Client: The target is a HigA family addiction module antidote protein from Rhodospirillales: MARMGRRMHPGRVLREEYMEPMRLDATGLAQALGVPPSQIAPVIEDQGPMTSDLALRLARCFRTSPQFWLGLQTAYDLATTQARFGAEIEARVQPLAA

The starting binder is a nanobody: QVQLVESGGGSVQAGGSLRLSCVASGDTGDVYSVGWFRQAPGKEREGVAALFVIDRRTYYADSVKGRFTVSLDNAKNTVYLQMNSLKPEDTALYYCAAGELLRGRRDIFASMDYWGQGTQVTVSA

Here is the predicted structure of the unmutated complex.
Amino acid sequence: MARMGRRMHPGRVLREEYMEPMRLDATGLAQALGVPPSQIAPVIEDQGPMTSDLALRLARCFRTSPQFWLGLQTAYDLATTQARFGAEIEARVQPLAA
Amino acid sequence: QVQLVESGGGSVQAGGSLRLSCVASGDTGDVYSVGWFRQAPGKEREGVAALFVIDRRTYYADSVKGRFTVSLDNAKNTVYLQMNSLKPEDTALYYCAAGELLRGRRDIFASMDYWGQGTQVTVSA
């Protein structure tokens, strides 16, 4: 059973929820955040890194929590790792006996 | 496609409590928000309580703040509404709703894409 929100990528949310409605491009966002465009453009495209510094800046800018942005990245990374390595991990790592 | 099934409605006297449940099924990976709405006869449907699924930040209508609590058990894909100190004015058909990625919406209650059939809550004086 798939958990809710596991495919909610931070770049997708940032583009569709915040940037597009405000007609804000990467350069404009970088100015609002006080960072170089090179720091935010990869985050917009879900290529990372979503740092704590950027999460705090995004939270301030868009009146979210910083945990919102970091949580989106964590859920995406976990889902990706599970898809790629999950079966191997389950085969090679066993629960410890009680 | 996401299917939502509510339960837990019923009749209760004023001052009482009820807990509503909503089980989500189907392709829930893109669900961004979940919440509860209500509609009394002859009135427009209104948002009651909602949360974002990732950080669990909650939002409530002013009329229910301090009395209602929305929560999520994401391991069970289940959303709850704990309703305390119920009033006759809370009588309504309560709907579970879920939203996918927002499309420029500023209001969590305006973002819902999927709806349940509703569960009746009746509060007698």
């Amino acid at each position: 059973m798939a958990r809710m929100g596991r495919r909610m990528h931070p770049g997708r949310v940032l583009r569709e929820e915040y940037m597009e409605p405000m007609r804000l491009d990467a350069t404009g966002l970088a100015q609002a955040l006080g960072v170089p465009p090179s720091q935010i453009a990869p985050v917009i495209e879900d290529q990372g890194p979503m740092t704590s510094d950027l999460a705090l800046r995004l939270a301030r800018c868009f009146r979210t929590s910083p945990q919102f942005w970091l949580g989106l990245q964590t859920a995406y990374d976990l889902a990706t790792t599970q898809a790629r390595f999950g079966a191997e991990i389950e085969a090679r790592v066993q629960p410890l006996a009680a | 496609q996401v299917q939502l099934v509510e339960s837990g409605g019923g009749s209760v006297q004023a001052g009482g409590s009820l807990r509503l449940s909503c089980v989500a099924s189907g392709d829930t990976g893109d669900v961004y928000s979940v919440g509860w709405f209500r509609q009394a006869p002859g009135k427009e449907r209104e948002g009651v309580a909602a949360l974002f699924v990732i950080d669990r930040r909650t939002y409530y209508a002013d009329s229910v703040k301090g009395r209602f609590t929305v929560s999520l058990d994401n391991a069970k894909n289940t959303v709850y509404l704990q309703m305390n100190s119920l009033k006759p004015e809370d009588t309504a058909l309560y709907y579970c709703a879920a939203g996918e990625l927002l499309r420029g919406r500023r209001d969590i209650f305006a973002s819902m894409d999927y709806w349940g059939q509703g569960t009746q809550v009746t509060v007698s004086a």

Consultant: Every structure and binding effect described here is a computational prediction, not a measurement.

Client: The first candidate carries D27N, V53Y and G104S. Binder D27 forms a salt bridge with target R7, V53 rests on target M4, and G104 grazes target E16, E17 and P21. Is it expected to keep, gain or lose binding?

Consultant: It is likely to lose binding, so the start remains the parent sequence. No reliable pose emerges. Losing the charge or crowding M4 with tyrosine could be responsible.

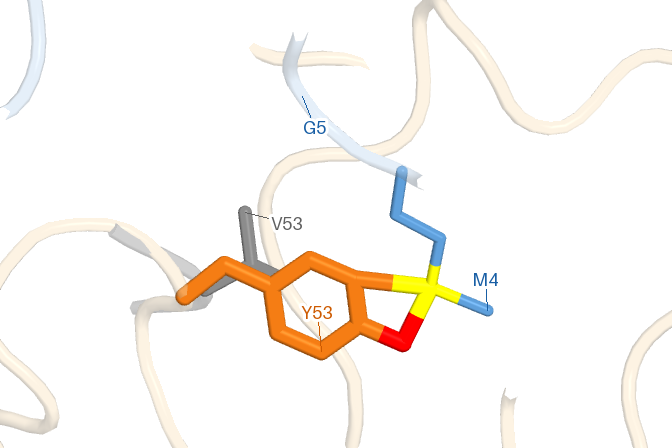
V53Y beside target M4 and G5, with the old side chain gray, the new one orange and target residues blue. Each close-up shows one of several predicted models, with close polar atoms joined by dashes; the text follows the consensus of the predictions, so the two can differ.

Client: Binder D30 lies against target R7 and M8 and pairs with target R7 and R12, while D55 contacts target F68. With D30S and D55T, would the complex be more or less stable?

Consultant: About equally stable in the prediction, and neither is kept. S30 only brushes R7, but T55 hydrogen-bonds to target E17 and binder I54 gains target V13 and F68. These CDR2 gains may offset the lost salt bridges.

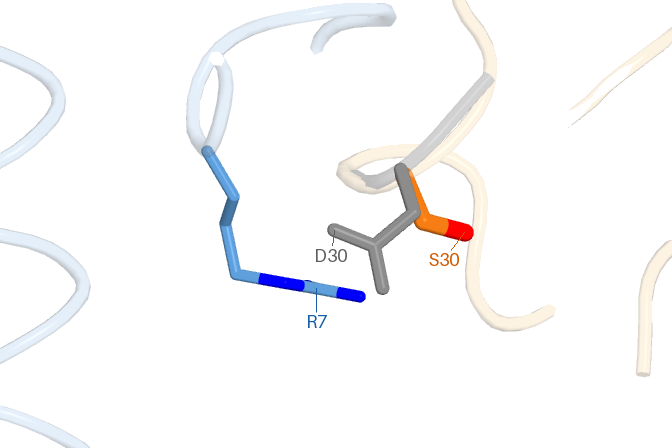
D30S near target R7, with the old binder laid onto the new pose.

Client: Binder F52 has no steady contact, and V53 sits against target M4. Would F52L with V53P count as affinity-maturing?

Consultant: No, predicted affinity stays flat and the parent sequence stands. L52 also lacks a steady partner, and P53 still meets M4, suggesting that another compact nonpolar side chain can serve there.

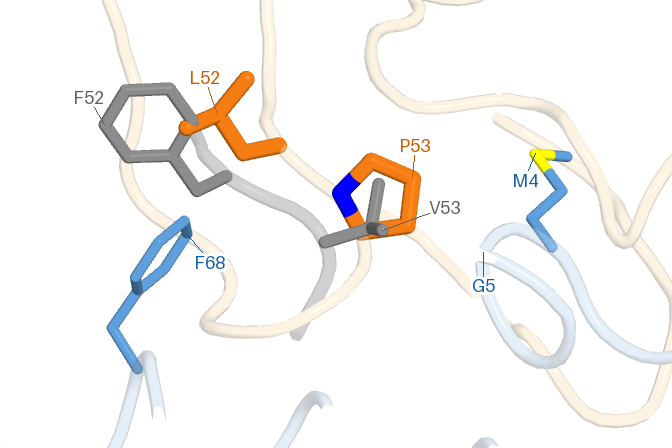
V53P and F52L with target M4, G5 and F68.

Client: Binder G29 makes backbone hydrogen bonds with target G5, R6 and R7, and I54 nestles against target G5, G71 and L72. Is G29S with I54K expected to enhance or reduce affinity?

Consultant: It is expected to reduce it, and both are dropped. There is no dependable pose, but lysine plausibly suits that uncharged patch poorly, since burying a charge without a partner is costly.

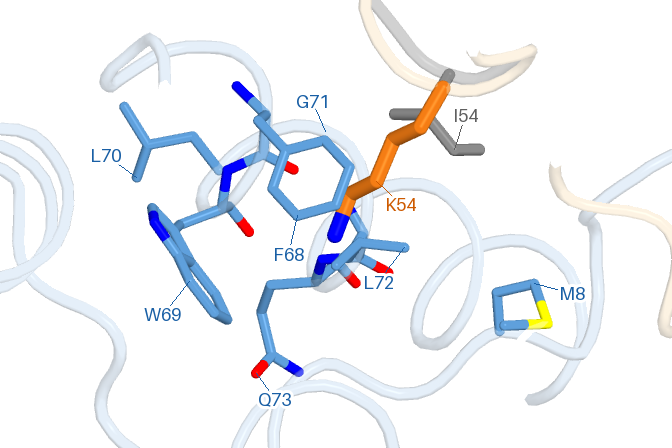
I54K near target F68, G71 and L72, with the variant laid onto the earlier design's pose.

Client: Binder T28 touches target M4 and hydrogen-bonds to the backbone of target A2 and G5, while G104 skims target E16, E17 and P21. Would a candidate with T28S and G104H outcompete the parent sequence?

Consultant: Yes, it is predicted to, and it becomes the parent sequence. S28 only brushes target R3, M4 and G5, and H104 hardly reaches E17. Elsewhere, binder D27 gains a salt bridge to target R6 and Y32 bonds to that residue's backbone, though binder D30 loses target R12. The benefit may come indirectly from CDR1 resettling.

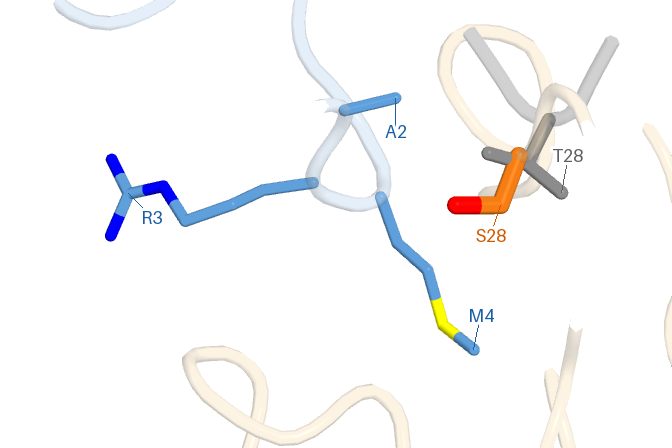
T28S beside target A2, R3 and M4.

Client: In CDR3, L101 contacts target V13 and F68, L102 contacts target M8, R12, E16 and E17, and R105 leans on target P21. Should L101W, L102V and R105K together keep, gain or lose binding?

Consultant: They are likely to lose binding and are set aside. The pose shifts, with W101 on target R7, L72 and A75, V102 scarcely engaged, and K105 paired with target E17. Binder D27 loses its salt bridges, so the rearrangement may cost more than it returns.

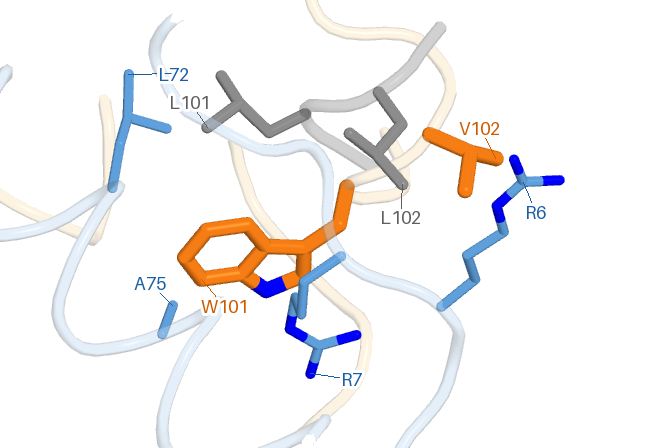
L101W and L102V with target R6, R7, L72 and A75, the old binder laid onto the new pose.

Client: Binder D27 pairs with target R6 and R7, and H104 lightly touches target E17. Would D27Q with H104G make the complex more or less stable?

Consultant: Far less stable, by prediction, so the parent sequence stays. No trustworthy pose results. Neutral glutamine cannot form those salt bridges, but removing the histidine may matter too.

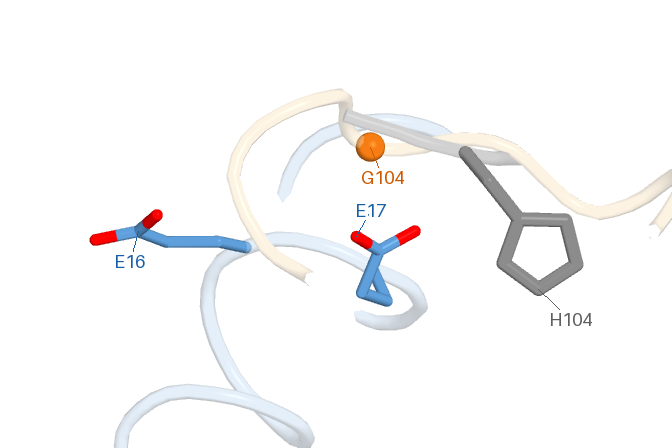
H104G near target E16 and E17, with the variant laid onto the earlier design's pose.

Client: Binder G29 bonds to the backbone of target G5 and R6. L102 contacts target M8, R12, E16 and E17, its backbone bonding to E17. Would G29E with L102A mature affinity?

Consultant: Yes, predicted affinity improves, and both enter the parent sequence. E29 bonds to the backbone of target G5, R6 and R7, lies against A2 and R6, and forms a salt bridge with R7, while binder D27 loses its own. A102 keeps the E17 bond and meets target V13, and binder L101 and R103 now reach E17. Glutamate plausibly suits the arginine-rich stretch, and alanine may let CDR3 settle closer.

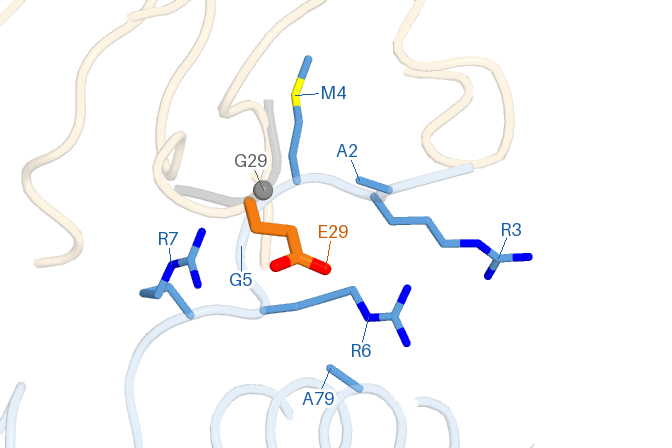
G29E alongside target A2 through R7 and A79.

Client: Binder S28 hydrogen-bonds to the backbone of target A2, and L101 rests on target E17. Is S28V with L101E expected to be enhancing or reducing?

Consultant: Expected to be strongly reducing, so the pair is discarded. V28 contacts target A2 and R3. E101 puts a negative charge near E17, and binder A102 and R103 lose their backbone bonds to it. Repulsion may explain those lost bonds, though not necessarily the size of the drop.

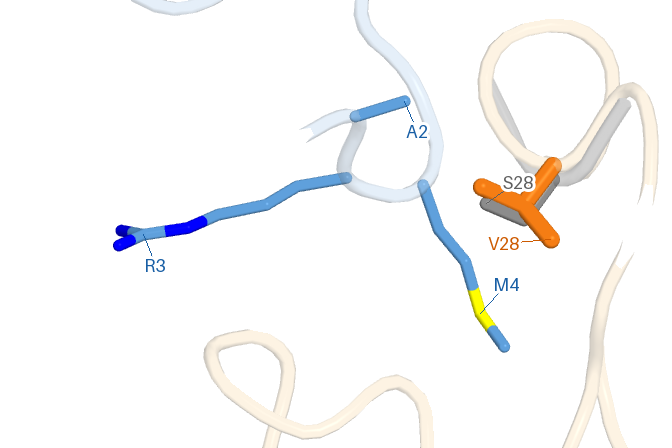
S28V beside target A2, R3 and M4.

Client: Binder E29 holds target A2 and G5 through R7, H104 now lies on target F68, and D107 has no steady partner. Would a candidate with E29G, H104G and D107N outcompete the parent sequence?

Consultant: No, it is predicted to lose by a wide margin. The pose shifts. G29 keeps the backbone bonds without the salt bridge, G104 trades F68 for a backbone bond to target E16, and binder Y32 loses its bonds to target R7 and M8. Binder D27 regains its salt bridges, apparently without compensating.

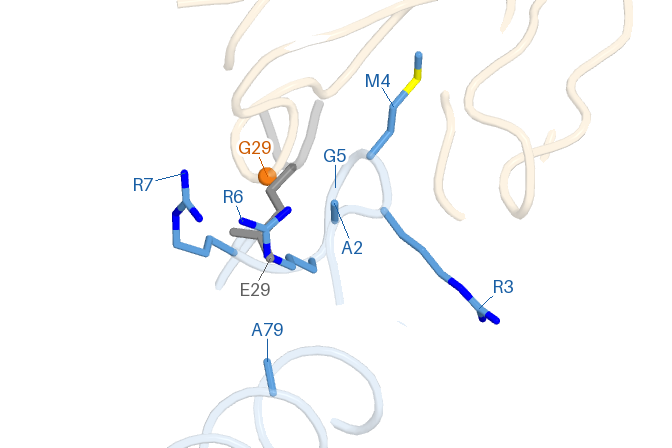
E29G alongside target A2 through R7 and A79.

Client: Binder F52 still lacks a steady contact, and L101 touches target E17. Is F52N with L101E expected to keep, gain or lose binding?

Consultant: It is likely to keep it, and the parent sequence is unchanged. N52 grazes target F68. E101 again sits near E17, with the same backbone bonds lost, while binder D55 gains target Q67 and H104 gains target T64. Those contacts may compensate, and L101E alone seems insufficient to explain the earlier large loss.

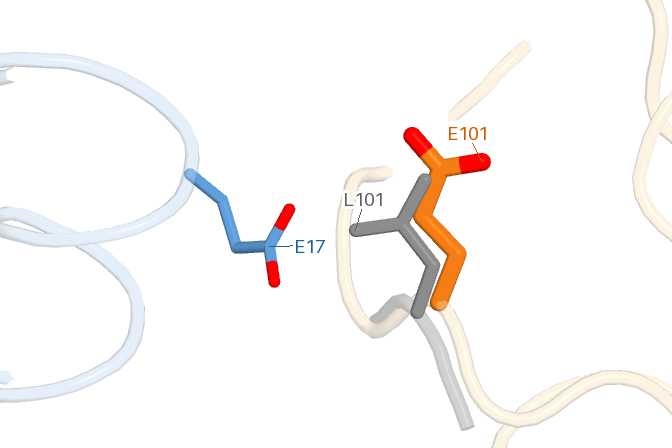
L101E beside target E17.

Client: Binder V53 contacts target M4, and A102 touches target V13 and bonds to E17. Would V53I with A102I make the complex more or less stable?

Consultant: Much less stable, as modelled, and neither is retained. I53 still meets M4, but binder N74 stops packing there. I102 lies on target F68 and L72 instead, and binder residues 101 to 103 lose contacts with E17. Extra bulk at either site may displace neighbours.

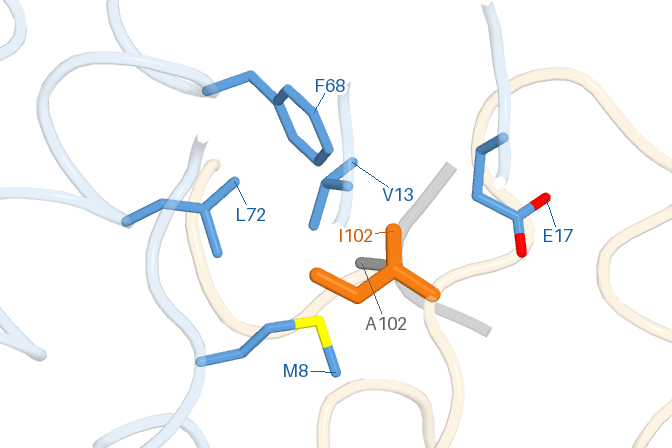
A102I among target M8, V13, E17, F68 and L72.

Client: Binder E29 pairs with target R7, Y32 contacts target G5, M8 and L72 and bonds to the R7 and M8 backbone, and L101 meets target E17. Would E29R, Y32V and L101F together mature affinity?

Consultant: No, they sharply erode predicted affinity, so the parent sequence holds. No credible pose is available. Arginine probably repels the target's arginines, and valine lacks tyrosine's reach and hydroxyl group.

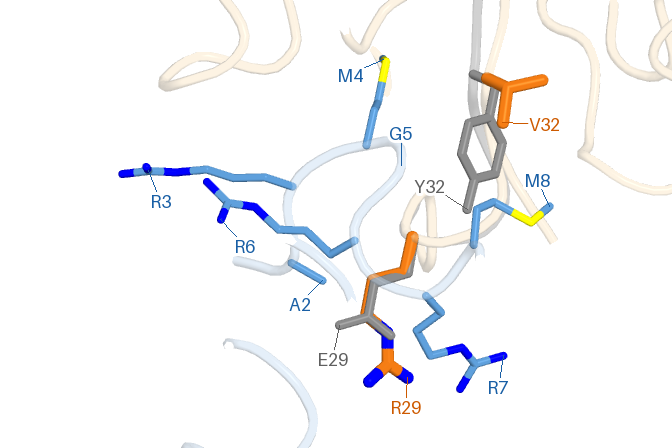
E29R and Y32V alongside target A2 through M8.

Client: Binder S28 bonds to the backbone of target A2, V34 touches target M4, and L101 touches target E17. Are S28V, V34G and L101F expected to enhance or reduce affinity?

Consultant: They are expected to enhance it, and all join the parent sequence. V28 rests on target A2 and R3, G34 has no steady contact, and F101 stays on E17. Binder N77 gains a hydrogen bond to the M4 backbone, perhaps because glycine makes room. S28V and L101F also appear in losing candidates, so their value seems to depend on context.

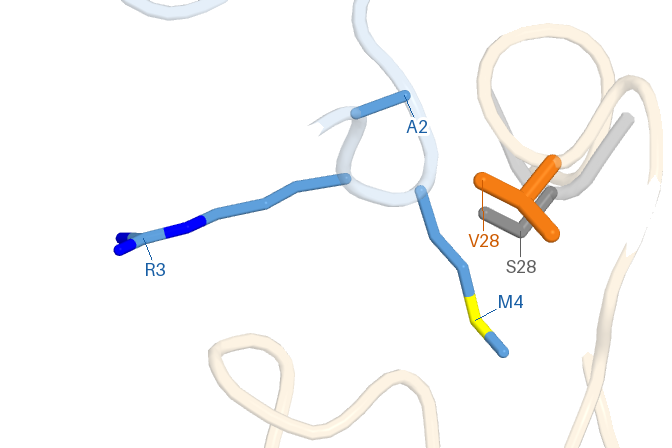
S28V with target A2, R3 and M4.

Client: Binder D27 now only brushes target R7, and V28 sits on target A2 and R3. Would D27T with V28F outcompete the parent sequence?

Consultant: No, it is predicted to lose heavily, and no convincing pose emerges. Phenylalanine may be too large there, or D27's charge may help even without close contact.

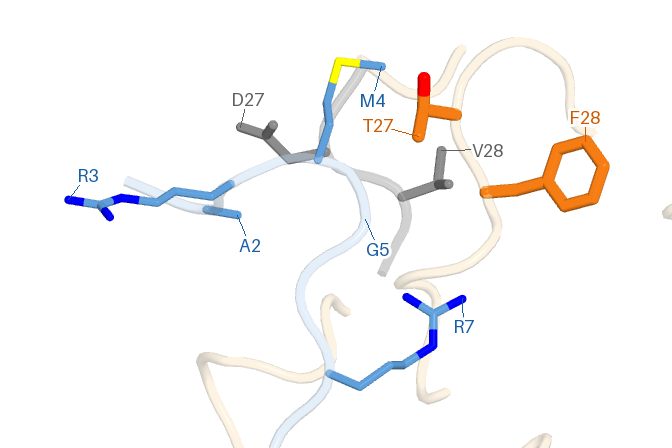
V28F and D27T near target A2, R3, M4, G5 and R7.

Client: Binder V28 contacts target A2 and R3, while V31 rests on target M4 and bonds backbone to backbone with target G5. Should V28I with V31H keep, gain or lose binding?

Consultant: It is likely to lose a great deal, and neither is adopted. Without a reliable pose the cause is uncertain, but a larger, more polar histidine could disturb the packing around M4.

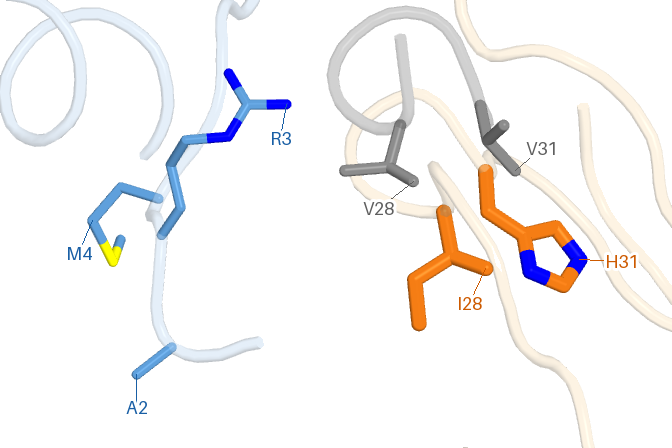
V28I and V31H beside target A2, R3 and M4.

Client: Which design is best overall?

Consultant: The one carrying T28V, G29E, V34G, L101F, L102A and G104H relative to the start. It is predicted to bind far better, with a confidently modelled interface: QVQLVESGGGSVQAGGSLRLSCVASGDVEDVYSGGWFRQAPGKEREGVAALFVIDRRTYYADSVKGRFTVSLDNAKNTVYLQMNSLKPEDTALYYCAAGEFARHRRDIFASMDYWGQGTQVTVSA

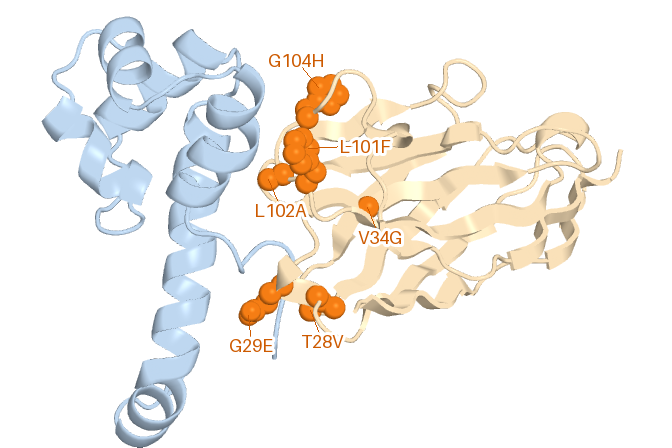
The whole final complex, target pale blue and binder pale orange, with side chains that differ from the start as orange spheres.

Client: What does this target want from a binder?

Consultant: The predictions favor a CDR1 that bonds along the backbone of target G5 to M8, with acidic binder E29 and D30 facing target R7 and Y32 supplying a ring and hydrogen bonds. Target M4 is enclosed by the binder's compact V31 and V53 and its framework L72 and N74, while binder N74 and N77 bond to its backbone.

On the helices, they favor nonpolar binder I54 against target F68, G71 and L72. In CDR3, hydrophobic F101, small A102 and R103 gather around target E17, holding it partly through backbone bonds.

They argue against positive charge at binder 29 or 54, removing D27's charge or Y32's ring, returning H104 to glycine, and adding bulk at 28, 31, 53 or 102. Each of those substitutions comes with others, so these single-position cautions remain inferences.